# Design review: a minibinder against a bacterial sterol carrier protein

The binder covered a largely hydrophobic surface of a bacterial sterol carrier protein, formed mainly by helices and bordered by a short stretch of strand and a few loop residues.

Target sequence: MTLEDIRAKLQRGLDRRPIEDTLKFDCGEDGAITLSGSEARLADAPADCTIRISRSNLEKLMGGALNPMTAFAMGKIKVSGDMSVAMKLSQLLK

Starting minibinder, 91 residues: SFEEFVVPLLWFFSGEEFKEDFKIFLKELGLKNEDEFIKEAKEAIKDPKKRRKFLKKMLKAAKKIMESYDEGSEFYEDWKVVYKIIKKYLN

Here is the predicted structure of the unmutated complex.
Amino acid sequence: MTLEDIRAKLQRGLDRRPIEDTLKFDCGEDGAITLSGSEARLADAPADCTIRISRSNLEKLMGGALNPMTAFAMGKIKVSGDMSVAMKLSQLLK
Amino acid sequence: SFEEFVVPLLWFFSGEEFKEDFKIFLKELGLKNEDEFIKEAKEAIKDPKKRRKFLKKMLKAAKKIMESYDEGSEFYEDWKVVYKIIKKYLN
């Protein structure tokens, strides 16, 4: 999946359930996706919470091919900023 | 860190294959829903005594769910990872 493919999947989640804050997925050299309200943008914008994760690991996690707890234990997921923003992420993902 | 840990844990519970397990997990903690879990997690971040109690409850719940699956099965192994990480934070 490209980062745009991932953005589009996240956009569908936001269409059903907008968020109140700003959440960013920072995929390093592949770019970033910033979620704000009901919009997912290919943008590296300021956010209340940032999740640092490679594009390939984000794809695997969204597709169910990687256990998030395993990825966390291996240091593949880093969360910074307001953790309460990221705690609602489960409601966005399917 | 413990506060970072809660995020991937909730992500794990968002999996379609674990929806029913999450309901069992919450019931074992005496919690009604995800919002109550998040509230308790936020308190556990602030208070080491509440954190330890929260971790102990989660450990018991994770073990119960893990043991409901056949050893070596994919779901058993997934819950074993959850169990081991929770146990690590209690130590």

All structures and binding outcomes described here came from computation, and none was measured.

At the start, binder helix 1 supplied most of the interface. Its F5 and P8 lay against target M69 and F72, while W11 reached target L58, L61, P68, L89 and L93. Binder helix 3 met target S84, M87 and S90, and helix 5 covered target M69. Each mutant was made from, and compared with, the baseline, meaning the best design up to that point.

## 1. E4I, W11I, E34F

Predicted binding, given E4I, W11I and E34F, dropped sharply. Binder E4 had hydrogen-bonded to the backbone of target V79, and binder E34 to target S90, bonds that neither nonpolar side chain could make. The smaller I11 also fell short of target L58. Any of these losses could have contributed.

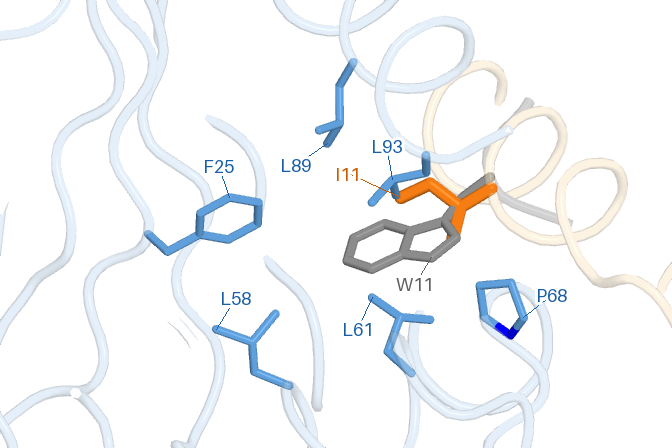
W11I near target L58, L61, P68, L89 and L93, with the old side chain gray, the new one orange and target residues blue. Each close-up shows one of several predicted models, with close polar atoms joined by dashes; a bond that most other predictions lack is treated as absent in the text.

## 2. P8L, W11S, I85D

The P8L, W11S, I85D mutant was expected to bind far more weakly than the baseline. It could not be placed reliably on the target. Serine and aspartate were plausibly too polar to replace W11 among the target's leucines and I85 against target M69.

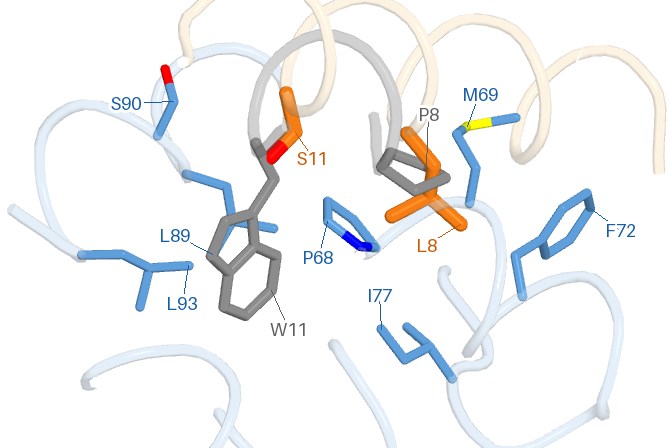
W11S and P8L with target P68, M69, F72, L89 and L93.

## 3. E3V, I38E, K42I

With E3V, I38E and K42I in place, the binder was predicted to underperform the baseline. V3 stayed on target M83, and position 42 shifted from target S84 to M87. E38 still met target M87, but now set a charge against a nonpolar side chain, one possible cost.

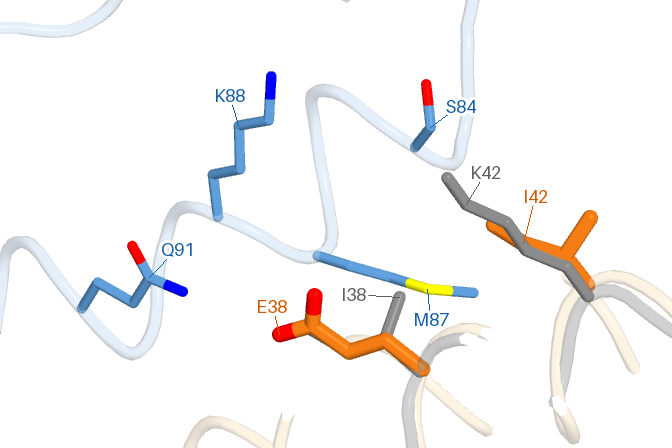
I38E and K42I beside target S84, M87, K88 and Q91.

## 4. F5M

What F5M did was boost predicted binding, and this mutant became the baseline. Methionine touched target M69 and F72 just as phenylalanine had, so the contact partners did not explain the gain. A flexible chain may have fitted against them more easily than a rigid ring.

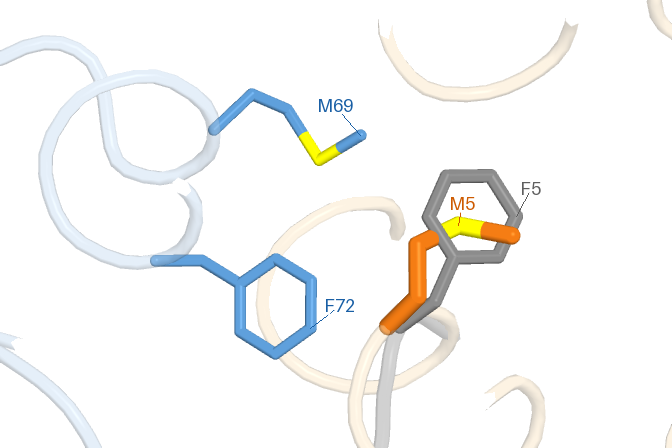
F5M against target M69 and F72.

## 5. E3D

Computed binding stayed about level with E3D, and the substitution was not kept. The shorter aspartate preserved the charge in helix 1 but only grazed target M83, suggesting that glutamate's fuller contact had been worth little.

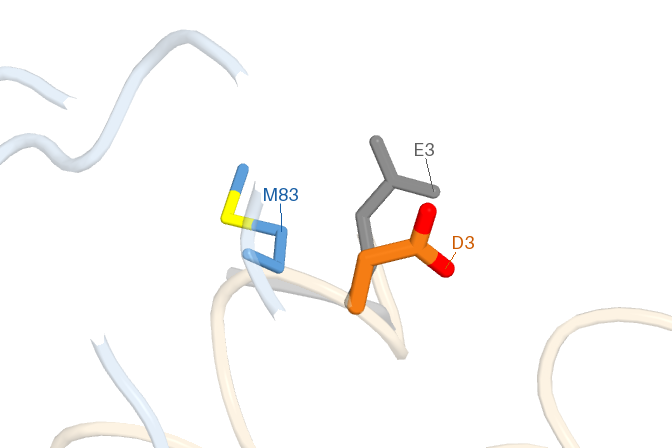
E3D beside target M83.

## 6. P8Q, I65V, V81I

The mutant carrying P8Q, I65V and V81I was expected to bind much more weakly than the baseline. Q8 kept proline's partners and added target I77, but brought a polar amide into nonpolar surroundings, a possible penalty. In helix 5, I81 drew back from target M69 and T70. Binder position 65, in helix 4, had no lasting target contact in either form.

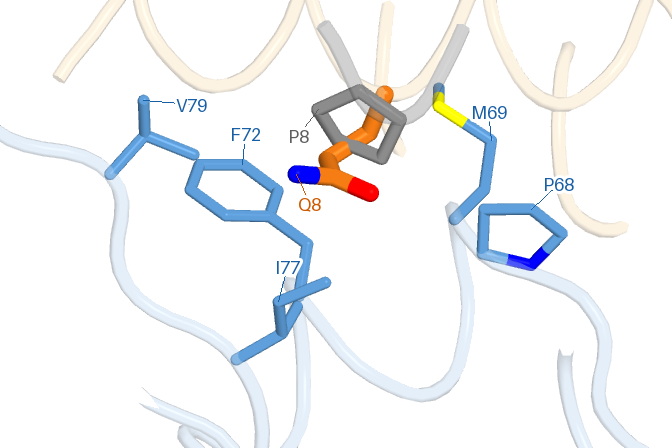
P8Q among target P68, M69, F72, I77 and V79.

## 7. W11V, K42Q, D78T

With W11V, K42Q and D78T, the binder was predicted to fall far short of the baseline. V11 no longer reached target I51 or I77, and Q42 only brushed target S84 and M87. In helix 5, T78 lost the hydrogen bond that aspartate had made to target N67. These effects could not be separated.

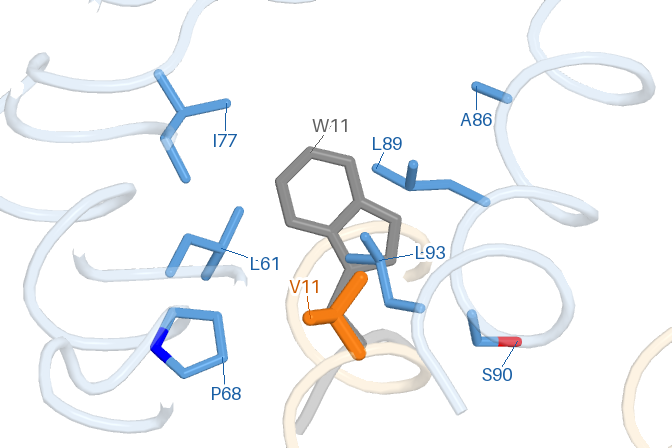
W11V among target L61, P68, I77, L89 and L93.

## 8. E4A, L10F, I38V

The effect of E4A, L10F and I38V was a large reduction in predicted binding. A4 still touched target F72, V38 stayed on target M87, and F10 extended from target M87 to S90. Binder E34 lost its hydrogen bond to that serine, but the contacts offered no clear explanation for so large a drop.

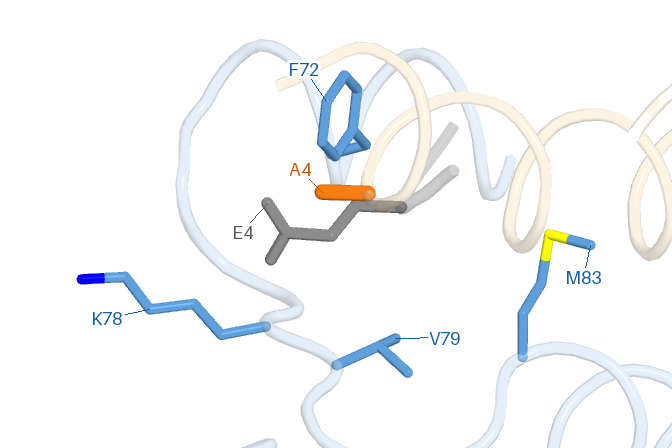
E4A near target F72, K78, V79 and M83.

## 9. S14W, V81L

Modelled binding, given S14W and V81L, fell steeply. In helix 1, W14 added packing and a backbone hydrogen bond with target L93, while L81 retained target M69 and T70. Binder K42 came close to target K88, however, and the two positive charges may have repelled each other. Extra contacts did not guarantee a better prediction.

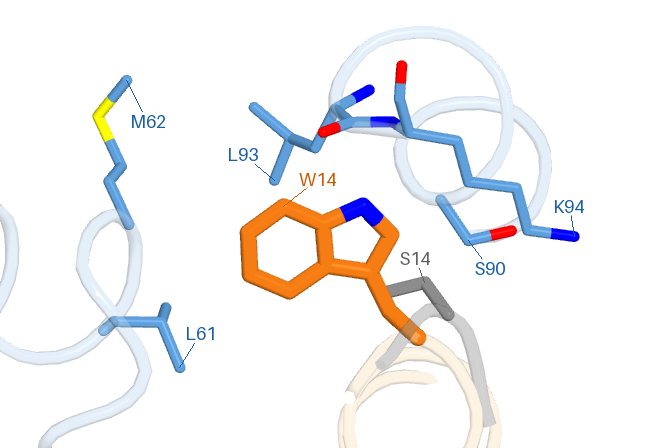
S14W beside target S90, L93 and K94.

## 10. V6I, P8G, W11F

The V6I, P8G, W11F mutant was expected to bind far less tightly than the baseline. I6 stayed on target M87, but G8 made only faint contact with target P68, M69 and F72. F11 gained target F72 while losing I51 and I77. Glycine, having no side chain, may have both left a gap and loosened helix 1.

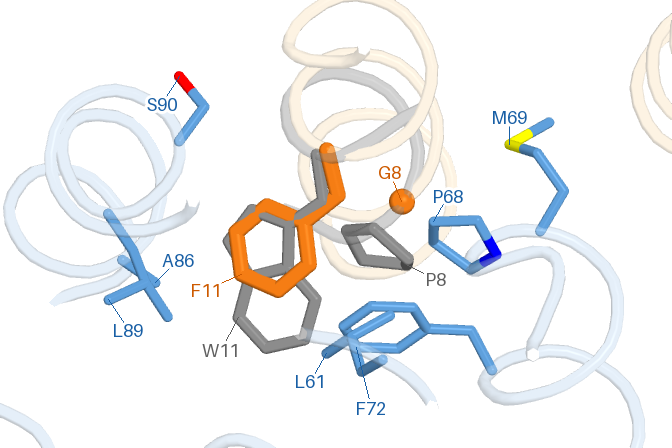
W11F and P8G with target L61, P68, M69, F72 and L89.

## 11. W11F

With W11F alone, the binder was predicted to trail the baseline. Phenylalanine kept target P68, L89 and L93 but lost I51, L61 and I77, so an aromatic ring did not by itself reproduce tryptophan's fit. The drop was milder than in mutant 10, implying that V6I, P8G or both had added to that loss.

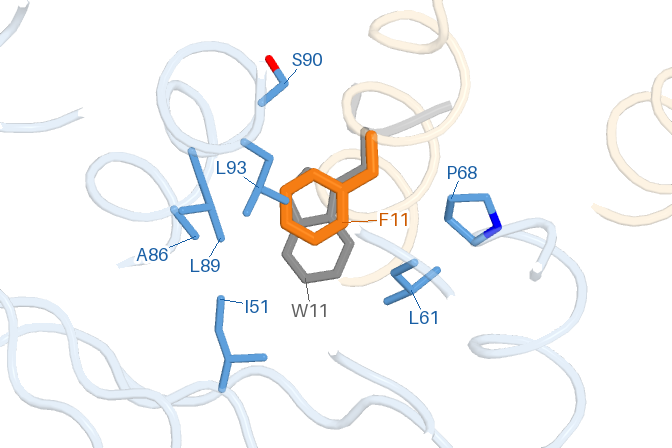
W11F among target I51, L61, P68, L89 and L93.

## 12. E3D, F12V

What E3D and F12V did together was reduce predicted binding greatly. D3 remained against target M83. In helix 1, F12 had rested on target N67 and P68, whereas V12 met P68 and M69. Because E3D alone had been neutral on this baseline, replacing the broad ring with a small branched side chain was the likelier cause.

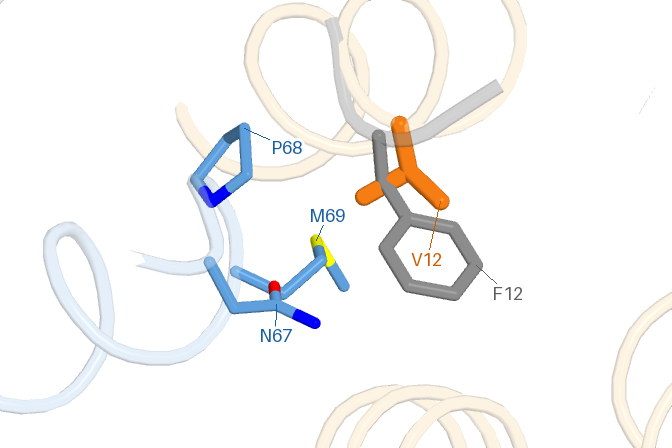
F12V beside target N67, P68 and M69.

## 13. P8L, K42L, I85V

Predicted binding, given P8L, K42L and I85V, rose, and all three entered the baseline. L8 exchanged target M69 for I77 while keeping P68 and F72. L42 added target M87 to S84, and V85 traded target A73 for F72 while staying on M69. Binder E4 also regained its hydrogen bond to the backbone of target V79.

Leucine plausibly suited both nonpolar patches and favored a more regular helix than proline, though no substitution was isolated. P8L had also been present in mutant 2, whose loss had therefore said little about it individually.

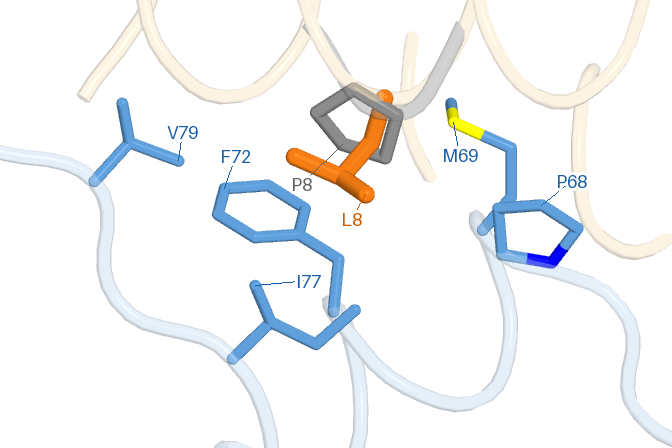
P8L among target P68, M69, F72, I77 and V79.

## 14. E4R, L8I, V82R

The E4R, L8I, V82R mutant was expected to bind much more weakly than the baseline, and no dependable bound arrangement emerged. Binder E4 had formed a salt bridge with target K78, which arginine would be likely to repel. Reshaping L8 and placing a positive charge at binder position 82, beside target M69, may also have mattered.

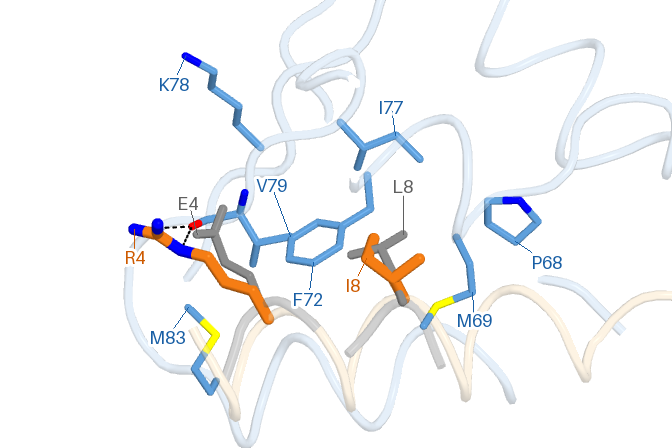
L8I and E4R with target P68, F72, I77, K78 and V79.

## 15. E4W, A41V

With E4W and A41V in place, the binder was predicted to underperform the baseline severely. Its position on the target was uncertain, leaving only the old contacts as a guide. Tryptophan could not replace E4's salt bridge to target K78, and valine added bulk in helix 3 where A41 had already touched target M87.

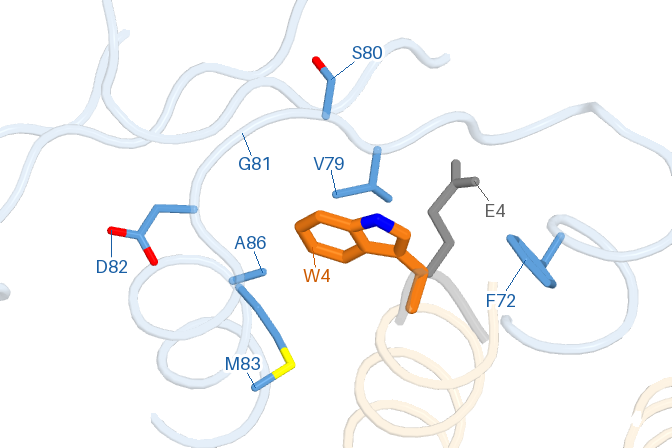
E4W near target F72, V79 and M83.

## 16. E3D, W11L

The effect of E3D and W11L was to boost predicted binding, and both were carried forward. D3 stayed on target M83. L11 gave up target F25 and L58, kept L61, P68, L89 and L93, and added S90. Elsewhere, binder L8 moved from target P68 to V79, and binder L42 and I45 reached target M83, although E34 lost its hydrogen bond to target S90.

E3D had been neutral on an earlier baseline, which pointed to W11L without proving it responsible. Leucine may have let the surrounding helices settle better. Its isomer isoleucine had met nearly the same residues in mutant 1, so shape or the accompanying substitutions presumably made the difference.

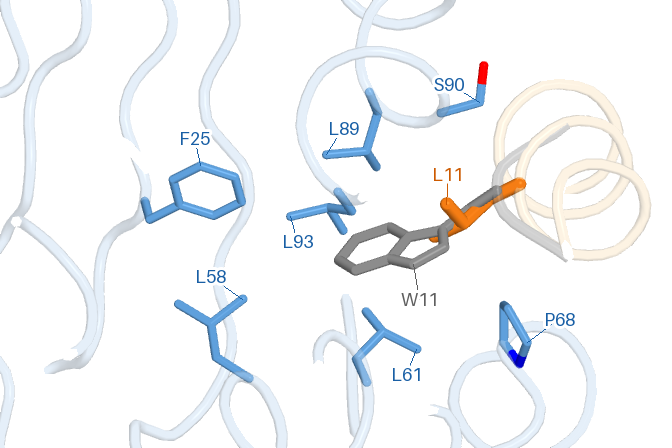
W11L among target F25, L58, L61, P68, L89, S90 and L93.

## 17. V81Y

Computed binding, given V81Y, dropped sharply. Valine in helix 5 had lain against target M69 and T70, whereas tyrosine lost M69 and only skimmed T70. The ring was probably too large to sit in the same place. Binder E34 recovered its hydrogen bond to target S90, but this did not compensate.

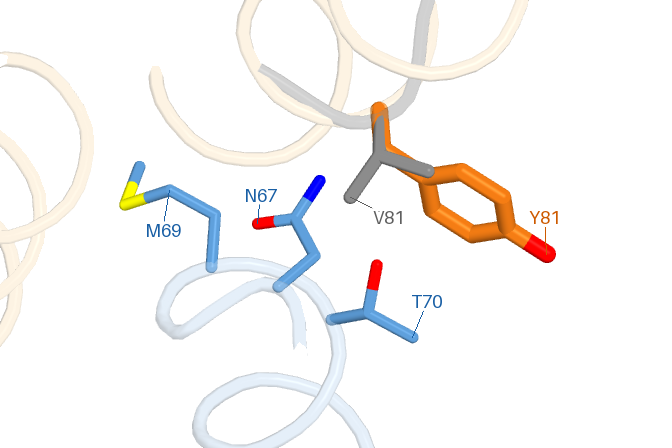
V81Y beside target N67, M69 and T70.

## 18. V82E

The V82E mutant was expected to bind about as tightly as the baseline and was not adopted. In helix 5, E82 retained target M69 and added a hydrogen bond to target N67. That gain may have been offset by lost packing, including binder F12 against target M69 and binder V81 against target T70.

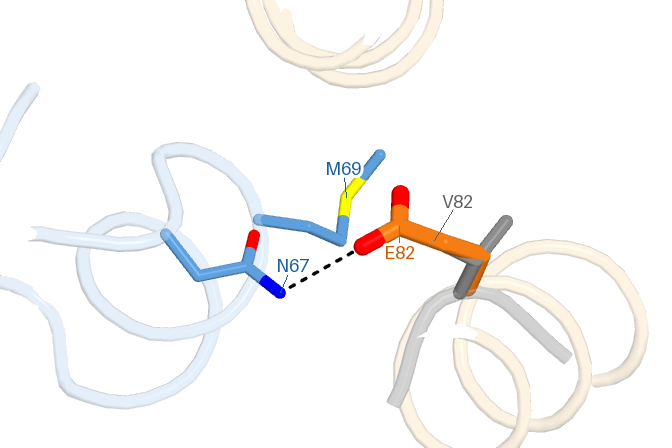
V82E beside target N67 and M69.

## 19. F12H

With F12H in place, the binder was predicted to fall behind the baseline. Histidine kept target P68 and M69 and formed a hydrogen bond to N67, where phenylalanine had simply packed. Binder V81 also lost target T70. Together with mutant 12, this suggested that a broad nonpolar ring suited the site better than a smaller or more polar group.

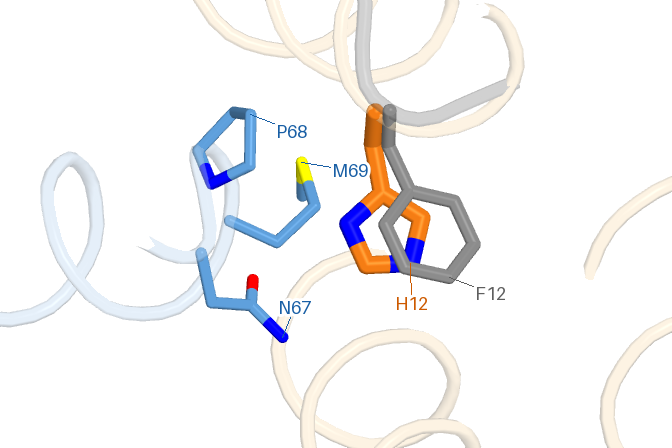
F12H against target N67, P68 and M69.

## The final design and what the target favored

The best design was mutant 16, which carried E3D, F5M, P8L, W11L, K42L and I85V. Its interface was modelled with confidence, and its predicted binding was far better than that of the starting design.

Final sequence: SFDEMVVLLLLFFSGEEFKEDFKIFLKELGLKNEDEFIKEALEAIKDPKKRRKFLKKMLKAAKKIMESYDEGSEFYEDWKVVYKVIKKYLN

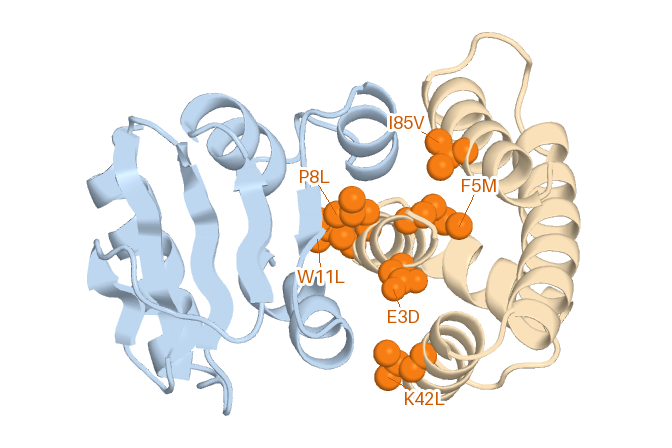
The final complex, with the target pale blue, the binder pale orange and side chains that differ from the start as orange spheres.

The predictions favored a hydrophobic face on binder helix 1, made mostly of medium-sized side chains. Methionine at position 5 covered target M69 and F72, leucine at 8 met target F72, I77 and V79, and leucine at 11 sat among target L61, P68, L89 and L93. Phenylalanine was preferred at 12, across target N67, P68 and M69. Glutamate at 4 supplied a hydrogen bond to the backbone of target V79, and every mutant replacing it fared far worse, though each carried other substitutions too.

On the flanks, the favored design placed nonpolar I38 and L42 against target M87, and compact valines at 81 and 85 against target M69, with D78 hydrogen-bonded to target N67. Binder position 3 accepted either acidic residue, and position 82 tolerated glutamate.

Single substitutions argued against phenylalanine at 11, histidine at 12 and especially tyrosine at 81. With less certainty, the combined mutants argued against glycine or glutamine at 8, serine or the β-branched valine and isoleucine at 11, valine at 12, and a negative charge at 38 or 85. Overall, the predictions rewarded well-fitted nonpolar packing more consistently than added bulk or extra hydrogen bonds.